# Mutational analysis of a minibinder against a Bacteroidota HPt domain-containing protein

The target is an HPt domain-containing protein from Bacteroidota.

Target sequence: MTKKTFNIGGAHFKKKELYEKVDSDLEIVEMLYESVKGQIPGYLETIGEIVTSLNQNILLTPEQIEQLRFSSHSIKGSAYNLCFERLGNIAKRVEMTAREWGCPEADNSGEMLPYLYELLREEWTKVLSLMKI

Starting binder sequence: GPLERAAELLEEVEDEEGAEELLAYIRDLAREYGEAAERGEISPEEFYEEMRALKELILEVLRRGMAFEAALAVFIYMRKLIREVRERERR

Computed backbone of the complex, before any changes:
Amino acid sequence: MTKKTFNIGGAHFKKKELYEKVDSDLEIVEMLYESVKGQIPGYLETIGEIVTSLNQNILLTPEQIEQLRFSSHSIKGSAYNLCFERLGNIAKRVEMTAREWGCPEADNSGEMLPYLYELLREEWTKVLSLMKI
Amino acid sequence: GPLERAAELLEEVEDEEGAEELLAYIRDLAREYGEAAERGEISPEEFYEEMRALKELILEVLRRGMAFEAALAVFIYMRKLIREVRERERR
């Protein structure tokens, strides 16, 4: 298969939807922004370390695969809660990669994960710039 | 008081189920305050003060990243109660 970049869709930030969800309460919005800013970087760091091991041709351990699954699952949940649709969709794809690791149908996981991580990191940077009151 | 009791419960929360139990307690207190305000047993000002205290606890649950949907549901319910009290004040 030609290794092509996939554009994973979704809105960067459905801000109106978030504000509707919290009845336009700015204290709630600020707390949600603080929460994800405190949590997501650690999950990204964990995923990044796993990608580094993969790029060095180090076989991933079951513990690392579970860390990948958990970190991506956590990013996905936080992203959807704040209506970061695209961030959530990318994280969902990373989570699927972890759940399917070693499956015959997922024989390109080692090639996909570094690409997905770059998308995840880029999208996080994008939503960070959009997290304003 | 309810704030101190709820804060003690929050410190003991270790998982989503514990957070959801705390949120149910907060929701029950909000309902009781709303009923008391409807009956004239507390003033609107007293009601708003109690709702503010409960909101601070919801903010802390959200800061911890636990029980997001449950916390928002309780918050939205509390906003409905606040609007009802405000409307009665206008009459």
């Amino acid at each position: 298969m030609t290794k092509k970049t996939f554009n994973i869709g979704g809105a960067h930030f459905k801000k109106k939807e978030l504000y509707e969800k919290v009845d336009s309460d700015l204290e709630i919005v600020e707390m949600l922004y603080e929460s994800v800013k405190g949590q997501i970087p650690g999950y990204l760091e964990t995923i990044g370390e796993i990608v580094t091991s993969l790029n060095q041709n180090i076989l991933l351990t079951p513990e690392q695969i579970e860390q990948l699954r958990f970190s991506s699952h956590s990013i996905k949940g936080s992203a959807y809660n704040l209506c970061f649709e695209r961030l959530g969709n990318i994280a969902k794809r990373v989570e699927m990669t972890a759940r399917e690791w070693g499956c015959p149908e997922a024989d390109n996981s080692g090639e996909m994960l570094p690409y997905l991580y770059e998308l995840l990191r880029e999208e996080w940077t994008k939503v960070l710039s959009l997290m304003k009151i | 008081g309810p704030l101190e009791r709820a804060a003690e419960l929050l410190e003991e929360v270790e998982d989503e189920e514990g957070a959801e139990e705390l949120l149910a307690y907060i929701r029950d207190l909000a309902r009781e305050y709303g009923e008391a305000a409807e009956r004239g047993e507390i003033s609107p000002e007293e009601f708003y003060e109690e709702m503010r205290a409960l909101k601070e606890l919801i903010l802390e649950v959200l800061r911890r990243g636990m029980a997001f949907e449950a916390a928002l549901a309780v918050f939205i319910y509390m906003r409905k109660l606040i609007r009802e009290v405000r409307e009665r004040e206008r009459r």

All structures and binding effects described here are model predictions, not experimental findings.

## Round 1: Phe68→Tyr

The predicted verdict on the binder mutation Phe68→Tyr is improved binding. In helix 4, Phe68 lies against target Leu32 and Asn81. Tyrosine keeps these contacts, reaches target Ser78 and Ser35, and hydrogen-bonds to the latter. Its hydroxyl plausibly suits this polar rim of a hydrophobic patch. Binder Arg79 meanwhile loses its salt bridge to target Asp25 and its hydrogen bond to the Asp23 backbone. The variant becomes the parent, the design on which further mutations are made.

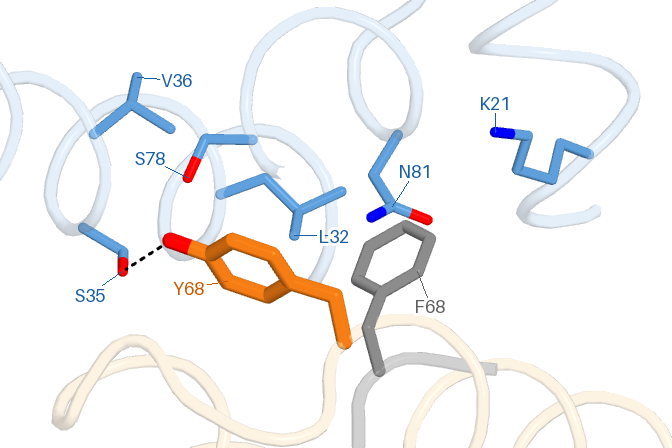
Phe68→Tyr near target Leu32, Ser35, Ser78 and Asn81, with the old side chain gray, the new one orange and target residues blue. Dashes in these pictures mark polar contacts in a single prediction; the discussion ignores those that don't recur across predictions.

## Round 2: Leu3→Val

Leu3→Val, compared with the parent, is predicted to reduce affinity sharply. Leu3 sits in helix 1 and has no lasting contact with the target, yet the variant cannot be docked reliably. Contacts do not explain this, although valine's lower helix propensity might affect the fold.

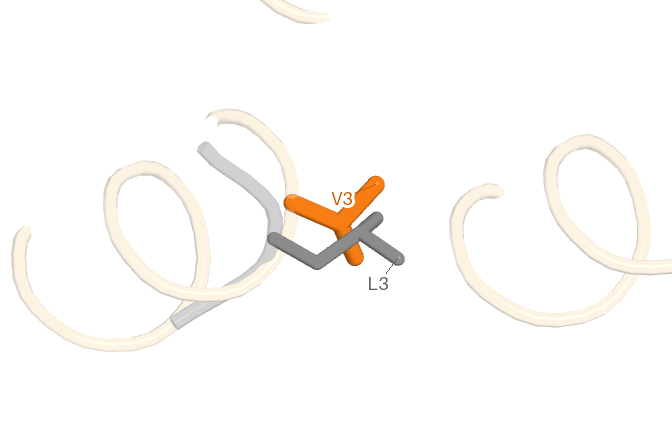
Leu3→Val, with no target residue close enough to be drawn.

## Round 3: Arg79→Asn

Modelled binding under Arg79→Asn is severely impaired. Arg79, in helix 4, forms a salt bridge with target Asp23, whereas the variant has no dependable placement. Asparagine is neutral, shorter and poorly suited to helices, so the lost charge need not be the cause.

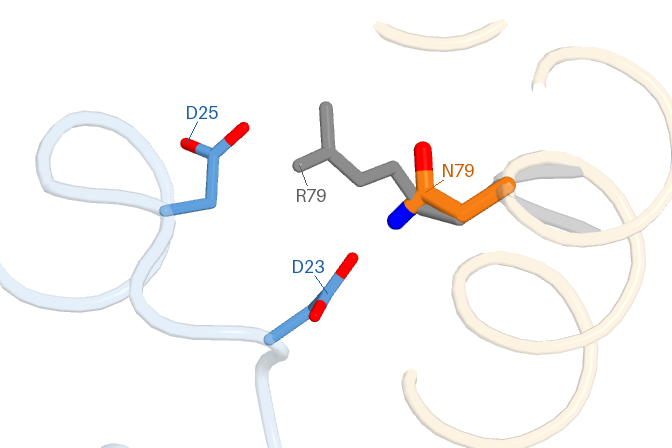
Arg79→Asn overlaid on the parent's pose, near target Asp23 and Asp25.

## Round 4: Lys55→Gln/Leu62→Met/Tyr68→Phe/Phe75→Tyr

The computed verdict on these mutations is greatly reduced binding, with no convincing complex. In the parent's helix 3, Lys55 pairs with target Asp25 and Glu27, and Leu62 rests on target Ile28 and Leu32. Glutamine removes the charge and methionine the branched shape. In helix 4, position 68 loses its hydroxyl while position 75 gains one. The individual effects cannot be separated.

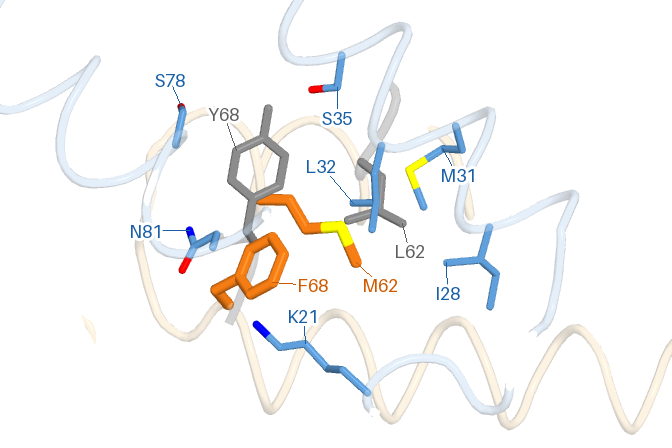
Tyr68→Phe and Leu62→Met near target Ile28, Leu32, Ser35 and Asn81.

## Round 5: Lys55→Tyr/Arg63→Ile/Glu69→Asn/Leu72→Ile

This set is predicted to leave affinity far below the parent's, and its binding mode is unresolved. Tyrosine cannot reproduce the Lys55 salt bridges. Isoleucine puts β-branched side chains into helices where Arg63 meets target Met31 and Leu72 meets target Val22, while Glu69 only grazes target Asn81. Lost charge pairing and altered packing may both contribute.

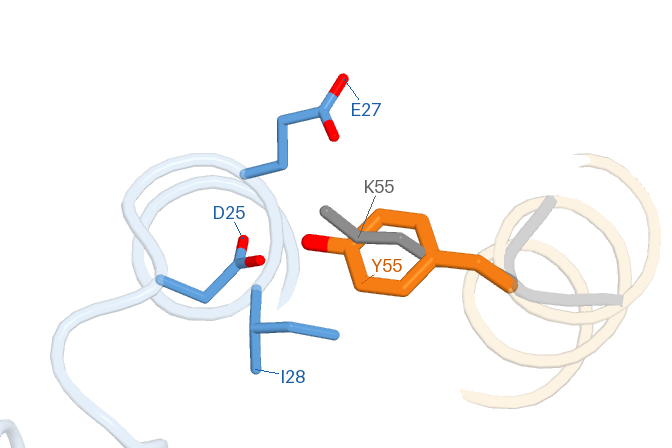
Lys55→Tyr superimposed on the parent's pose, near target Asp25, Glu27 and Ile28.

## Round 6: Leu59→Asp/Leu62→His/Tyr68→Ser/Glu69→Leu

Predicted binding under these mutations is much weaker, and no credible pose emerges. Leu59, in helix 3, covers target Glu27, Ile28 and Met31, so aspartate would bring negative charge to a partly hydrophobic, partly acidic site. His62 and Ser68 also replace side chains that cover target Leu32. The loss of nonpolar surface is a likely cause, though no mutation is isolated.

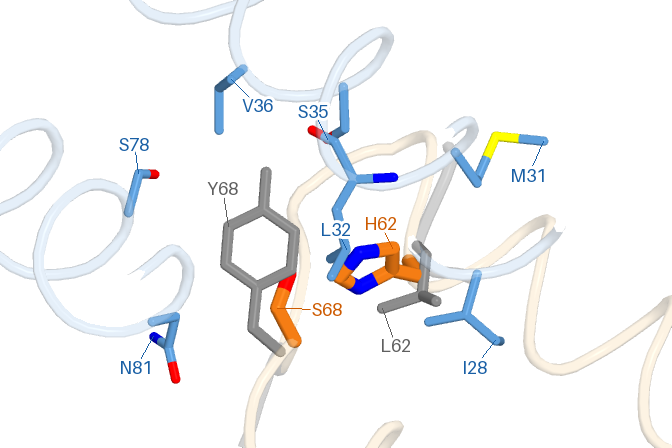
Tyr68→Ser and Leu62→His overlaid on the parent's pose, near target Ile28, Met31, Leu32 and Ser35.

## Round 7: Arg52→Asn

For Arg52→Asn, the modelled verdict is a large loss of binding. Arg52, in helix 3, forms a salt bridge with target Glu27, and the variant finds no reliable orientation. Asparagine may weaken the helix or remove useful positive charge near an acidic surface, so this does not establish that the bridge itself is required.

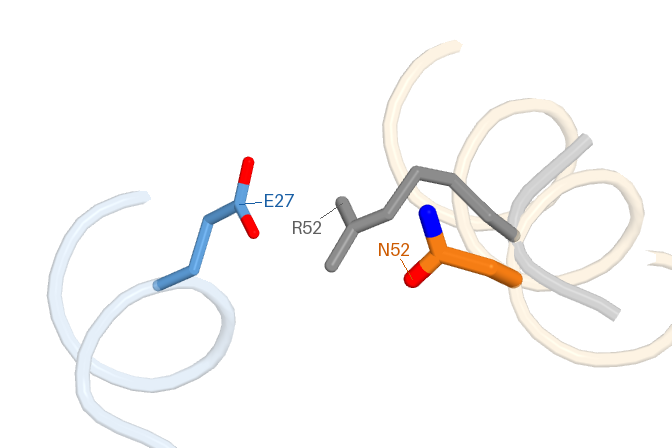
Arg52→Asn near target Glu27.

## Round 8: Arg64→Tyr/Phe75→Lys/Arg79→Gln/Arg83→Met

Relative to the parent, this combination is expected to lower affinity greatly, and its placement is uncertain. Arg64 merely brushes target Gln39. Lys75 replaces a ring that lies on target Val22, Asp25 and Ile28, while Gln79 and Met83 remove the charges that pair with target Asp23. Losing the ring and the charges together may be too costly.

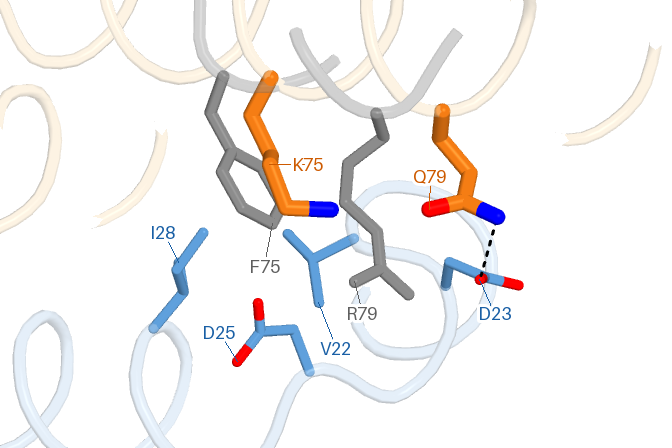
Phe75→Lys and Arg79→Gln near target Val22, Asp23, Asp25 and Ile28.

## Round 9: Arg63→Leu/Tyr68→Lys/Leu72→Phe/Arg79→Gln

Binding under this set is predicted to be strongly impaired. The binder shifts, with Leu63 meeting target Ser35 and Gln39 instead of Met31. Lys68 gives up target Leu32 and the Ser35 hydrogen bond, only skimming Gly77 and Asn81. Phe72 adds target Lys21 to its Val22 contact, and Gln79 lies against target Asp23 and Asp25 without a salt bridge. Binder Leu59 slips off target Glu27 and Ile28, suggesting that the new contacts do not compensate for lost central packing.

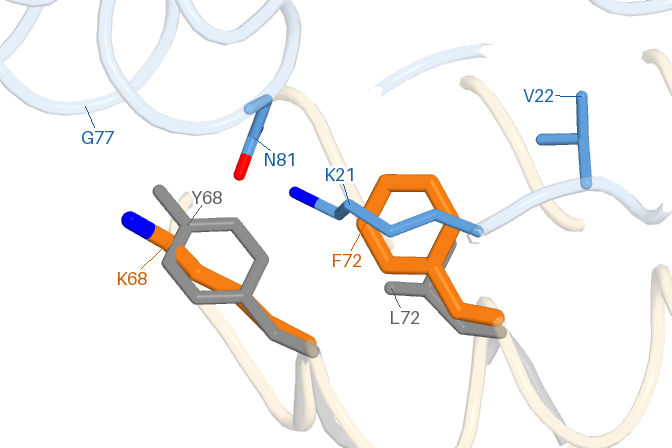
Tyr68→Lys and Leu72→Phe near target Lys21, Val22, Gly77 and Asn81, with the parent laid onto the new pose.

## Round 10: Leu62→Tyr

The predicted verdict on Leu62→Tyr is far weaker binding, without a trustworthy pose. Leu62 fits against target Ile28 and Leu32, and its backbone hydrogen-bonds to target Ser35. A large, rigid ring probably fits this site poorly.

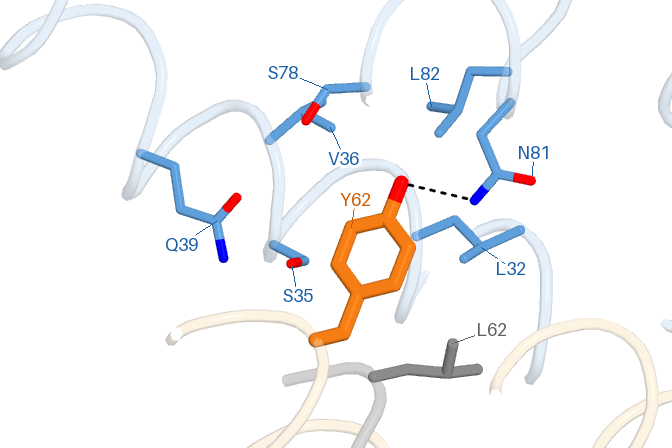
Leu62→Tyr near target Leu32, Ser35, Val36 and Leu82.

## Round 11: Arg52→Lys/Leu62→Phe/Arg63→Lys/Phe75→Lys

These mutations are predicted to reduce affinity markedly from the parent's level, leaving the complex undefined. Lysine conserves the charge at positions 52 and 63. Phe62 again puts a ring at the leucine site, and Lys75 removes aromatic cover from target Val22 and Ile28. These two are the likelier causes, though neither is tested alone.

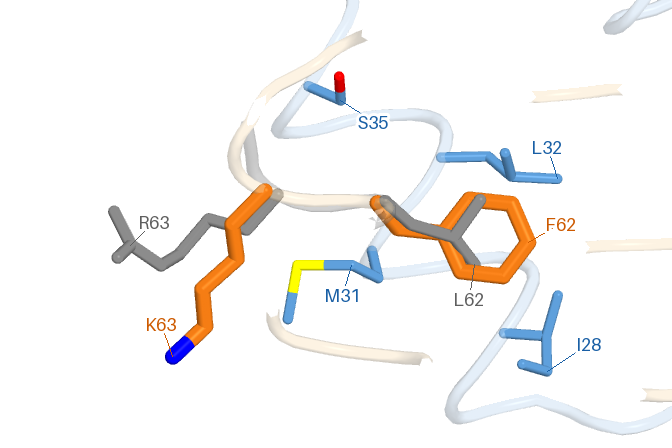
Leu62→Phe and Arg63→Lys superimposed on the parent's pose, near target Ile28, Met31, Leu32 and Ser35.

## Round 12: Phe75→Tyr

Computed binding under Phe75→Tyr is heavily impaired. Tyrosine retains the contacts with target Val22, Asp25 and Ile28 and adds a hydrogen bond to Asp25. However, binder Arg52, Tyr68 and Ile76 lose their respective contacts with target Glu27, Asn81 and Val22. Accommodating the hydroxyl may disturb the wider fit by more than the new bond repays.

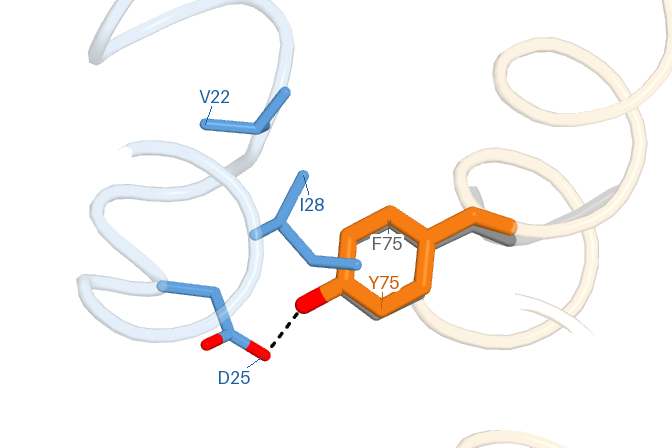
Phe75→Tyr near target Val22, Asp25 and Ile28.

## Round 13: Leu72→Val

The modelled verdict on Leu72→Val is a steep fall in binding, with no settled pose. Leu72 extends from helix 4 to target Val22. Shorter, β-branched valine may fail to span that gap or may destabilize the helix.

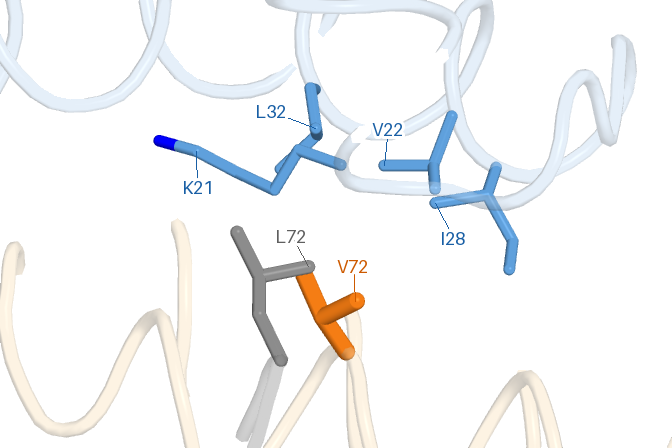
Leu72→Val near target Lys21, Val22, Ile28 and Leu32.

## Round 14: Gly65→Ser/Glu69→Gln/Arg79→Glu/Arg83→Val

Against the parent, this set is expected to cut affinity drastically, and it yields no reliable complex. Gly65, in the loop between helices 3 and 4, lightly touches target Ser35 and Gln39, and Glu69 is similarly peripheral. Glu79 and Val83 remove the salt bridges to target Asp23, and Glu79 would bring a like charge near it. Repulsion or a less flexible loop could contribute.

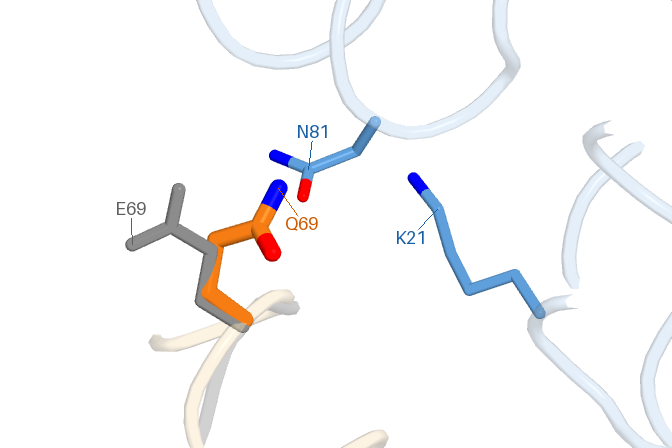
Glu69→Gln overlaid on the parent's pose, near target Lys21 and Asn81.

## Round 15: Glu56→Arg/Met66→Leu/Tyr68→Leu/Arg79→Gln

Predicted binding under these mutations is improved. Arg56, in helix 3, makes no persistent contact but removes a negative charge near target Glu27. Leu66, in the loop, now grazes target Gln39. Leu68 keeps target Leu32 and Asn81 and trades Ser35 and Ser78 for hydrophobic Leu82. Gln79 gives up the salt bridge and only brushes target Val22 and Asp23.

Elsewhere, binder Leu62 moves from target Ile28 to Met31, the Gly65 backbone hydrogen-bonds to target Gln39, and Glu69 settles against target Asn81. Binder Arg52 loses target Glu27, and Ile76 loses target Val22. Reduced repulsion and better nonpolar packing may explain the gain, but no single mutation can be credited. The salt bridges from positions 52 and 79 appear dispensable in this setting. The variant becomes the parent.

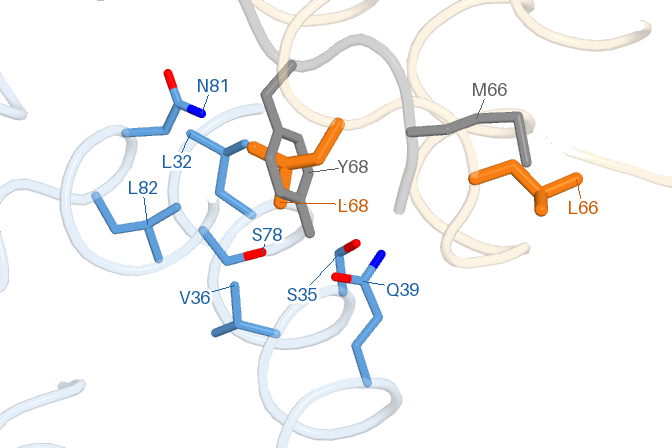
Tyr68→Leu and Met66→Leu near target Leu32, Gln39, Asn81 and Leu82.

## Round 16: Arg56→Ser/Leu62→Asp/Leu68→Tyr/Gln79→Asn

The computed verdict on this combination is greatly reduced binding, without a credible pose. Asp62 would place a charge against target Met31 and Leu32, making it a plausible cause. Asn79 repeats a substitution that fares poorly alone, Tyr68 restores a previously tolerated residue, and Ser56 replaces one with no stable contact. The parent is retained.

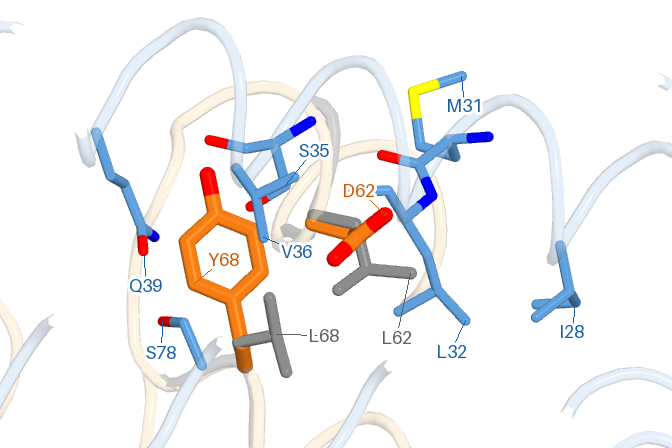
Leu68→Tyr and Leu62→Asp superimposed on the parent's pose, near target Ile28, Met31, Leu32 and Ser35.

## Final design and target preferences

The best design comes from round 15 and differs from the start by Glu56→Arg/Met66→Leu/Phe68→Leu/Arg79→Gln. It is predicted to bind far better than the starting design, and its interface is modelled with confidence.

Final binder sequence: GPLERAAELLEEVEDEEGAEELLAYIRDLAREYGEAAERGEISPEEFYEEMRALKRLILEVLRRGLALEAALAVFIYMQKLIREVRERERR

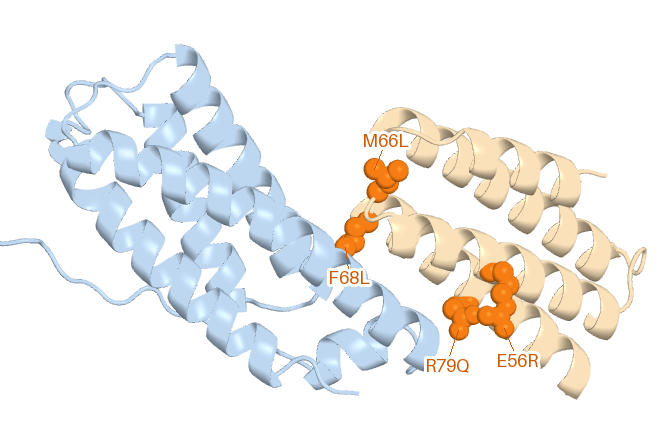
The final complex, with the target pale blue, the binder pale orange and side chains that differ from the start shown as orange spheres.

The predictions favor a hydrophobic center on binder helices 3 and 4, with Leu59, Leu62 and Phe75 covering target Val22, Ile28, Met31 and Leu32. Position 68 accepts tyrosine or, in the final combination, leucine reaching target Leu82. Leu72 lies against target Lys21 and Asn81, Ile76 against Lys21 and Arg63 against Met31. The backbones of binder Leu62 and Gly65 hydrogen-bond to target Ser35 and Gln39, respectively.

At the target's acidic edge, the models favor positive or neutral partners. Binder Lys55 pairs with target Asp25 and Glu27, and Arg83 with Asp23, although neither position is tested alone. The best design also carries arginine at 56 and glutamine at 79.

The single mutations argue against tyrosine at 62 or 75, asparagine at 52 or 79, and valine at 72 or even at the distant position 3. Less directly, the combined mutations suggest that the predictions disfavor charged or small polar side chains in the hydrophobic center, and acidic ones facing the target's carboxylates.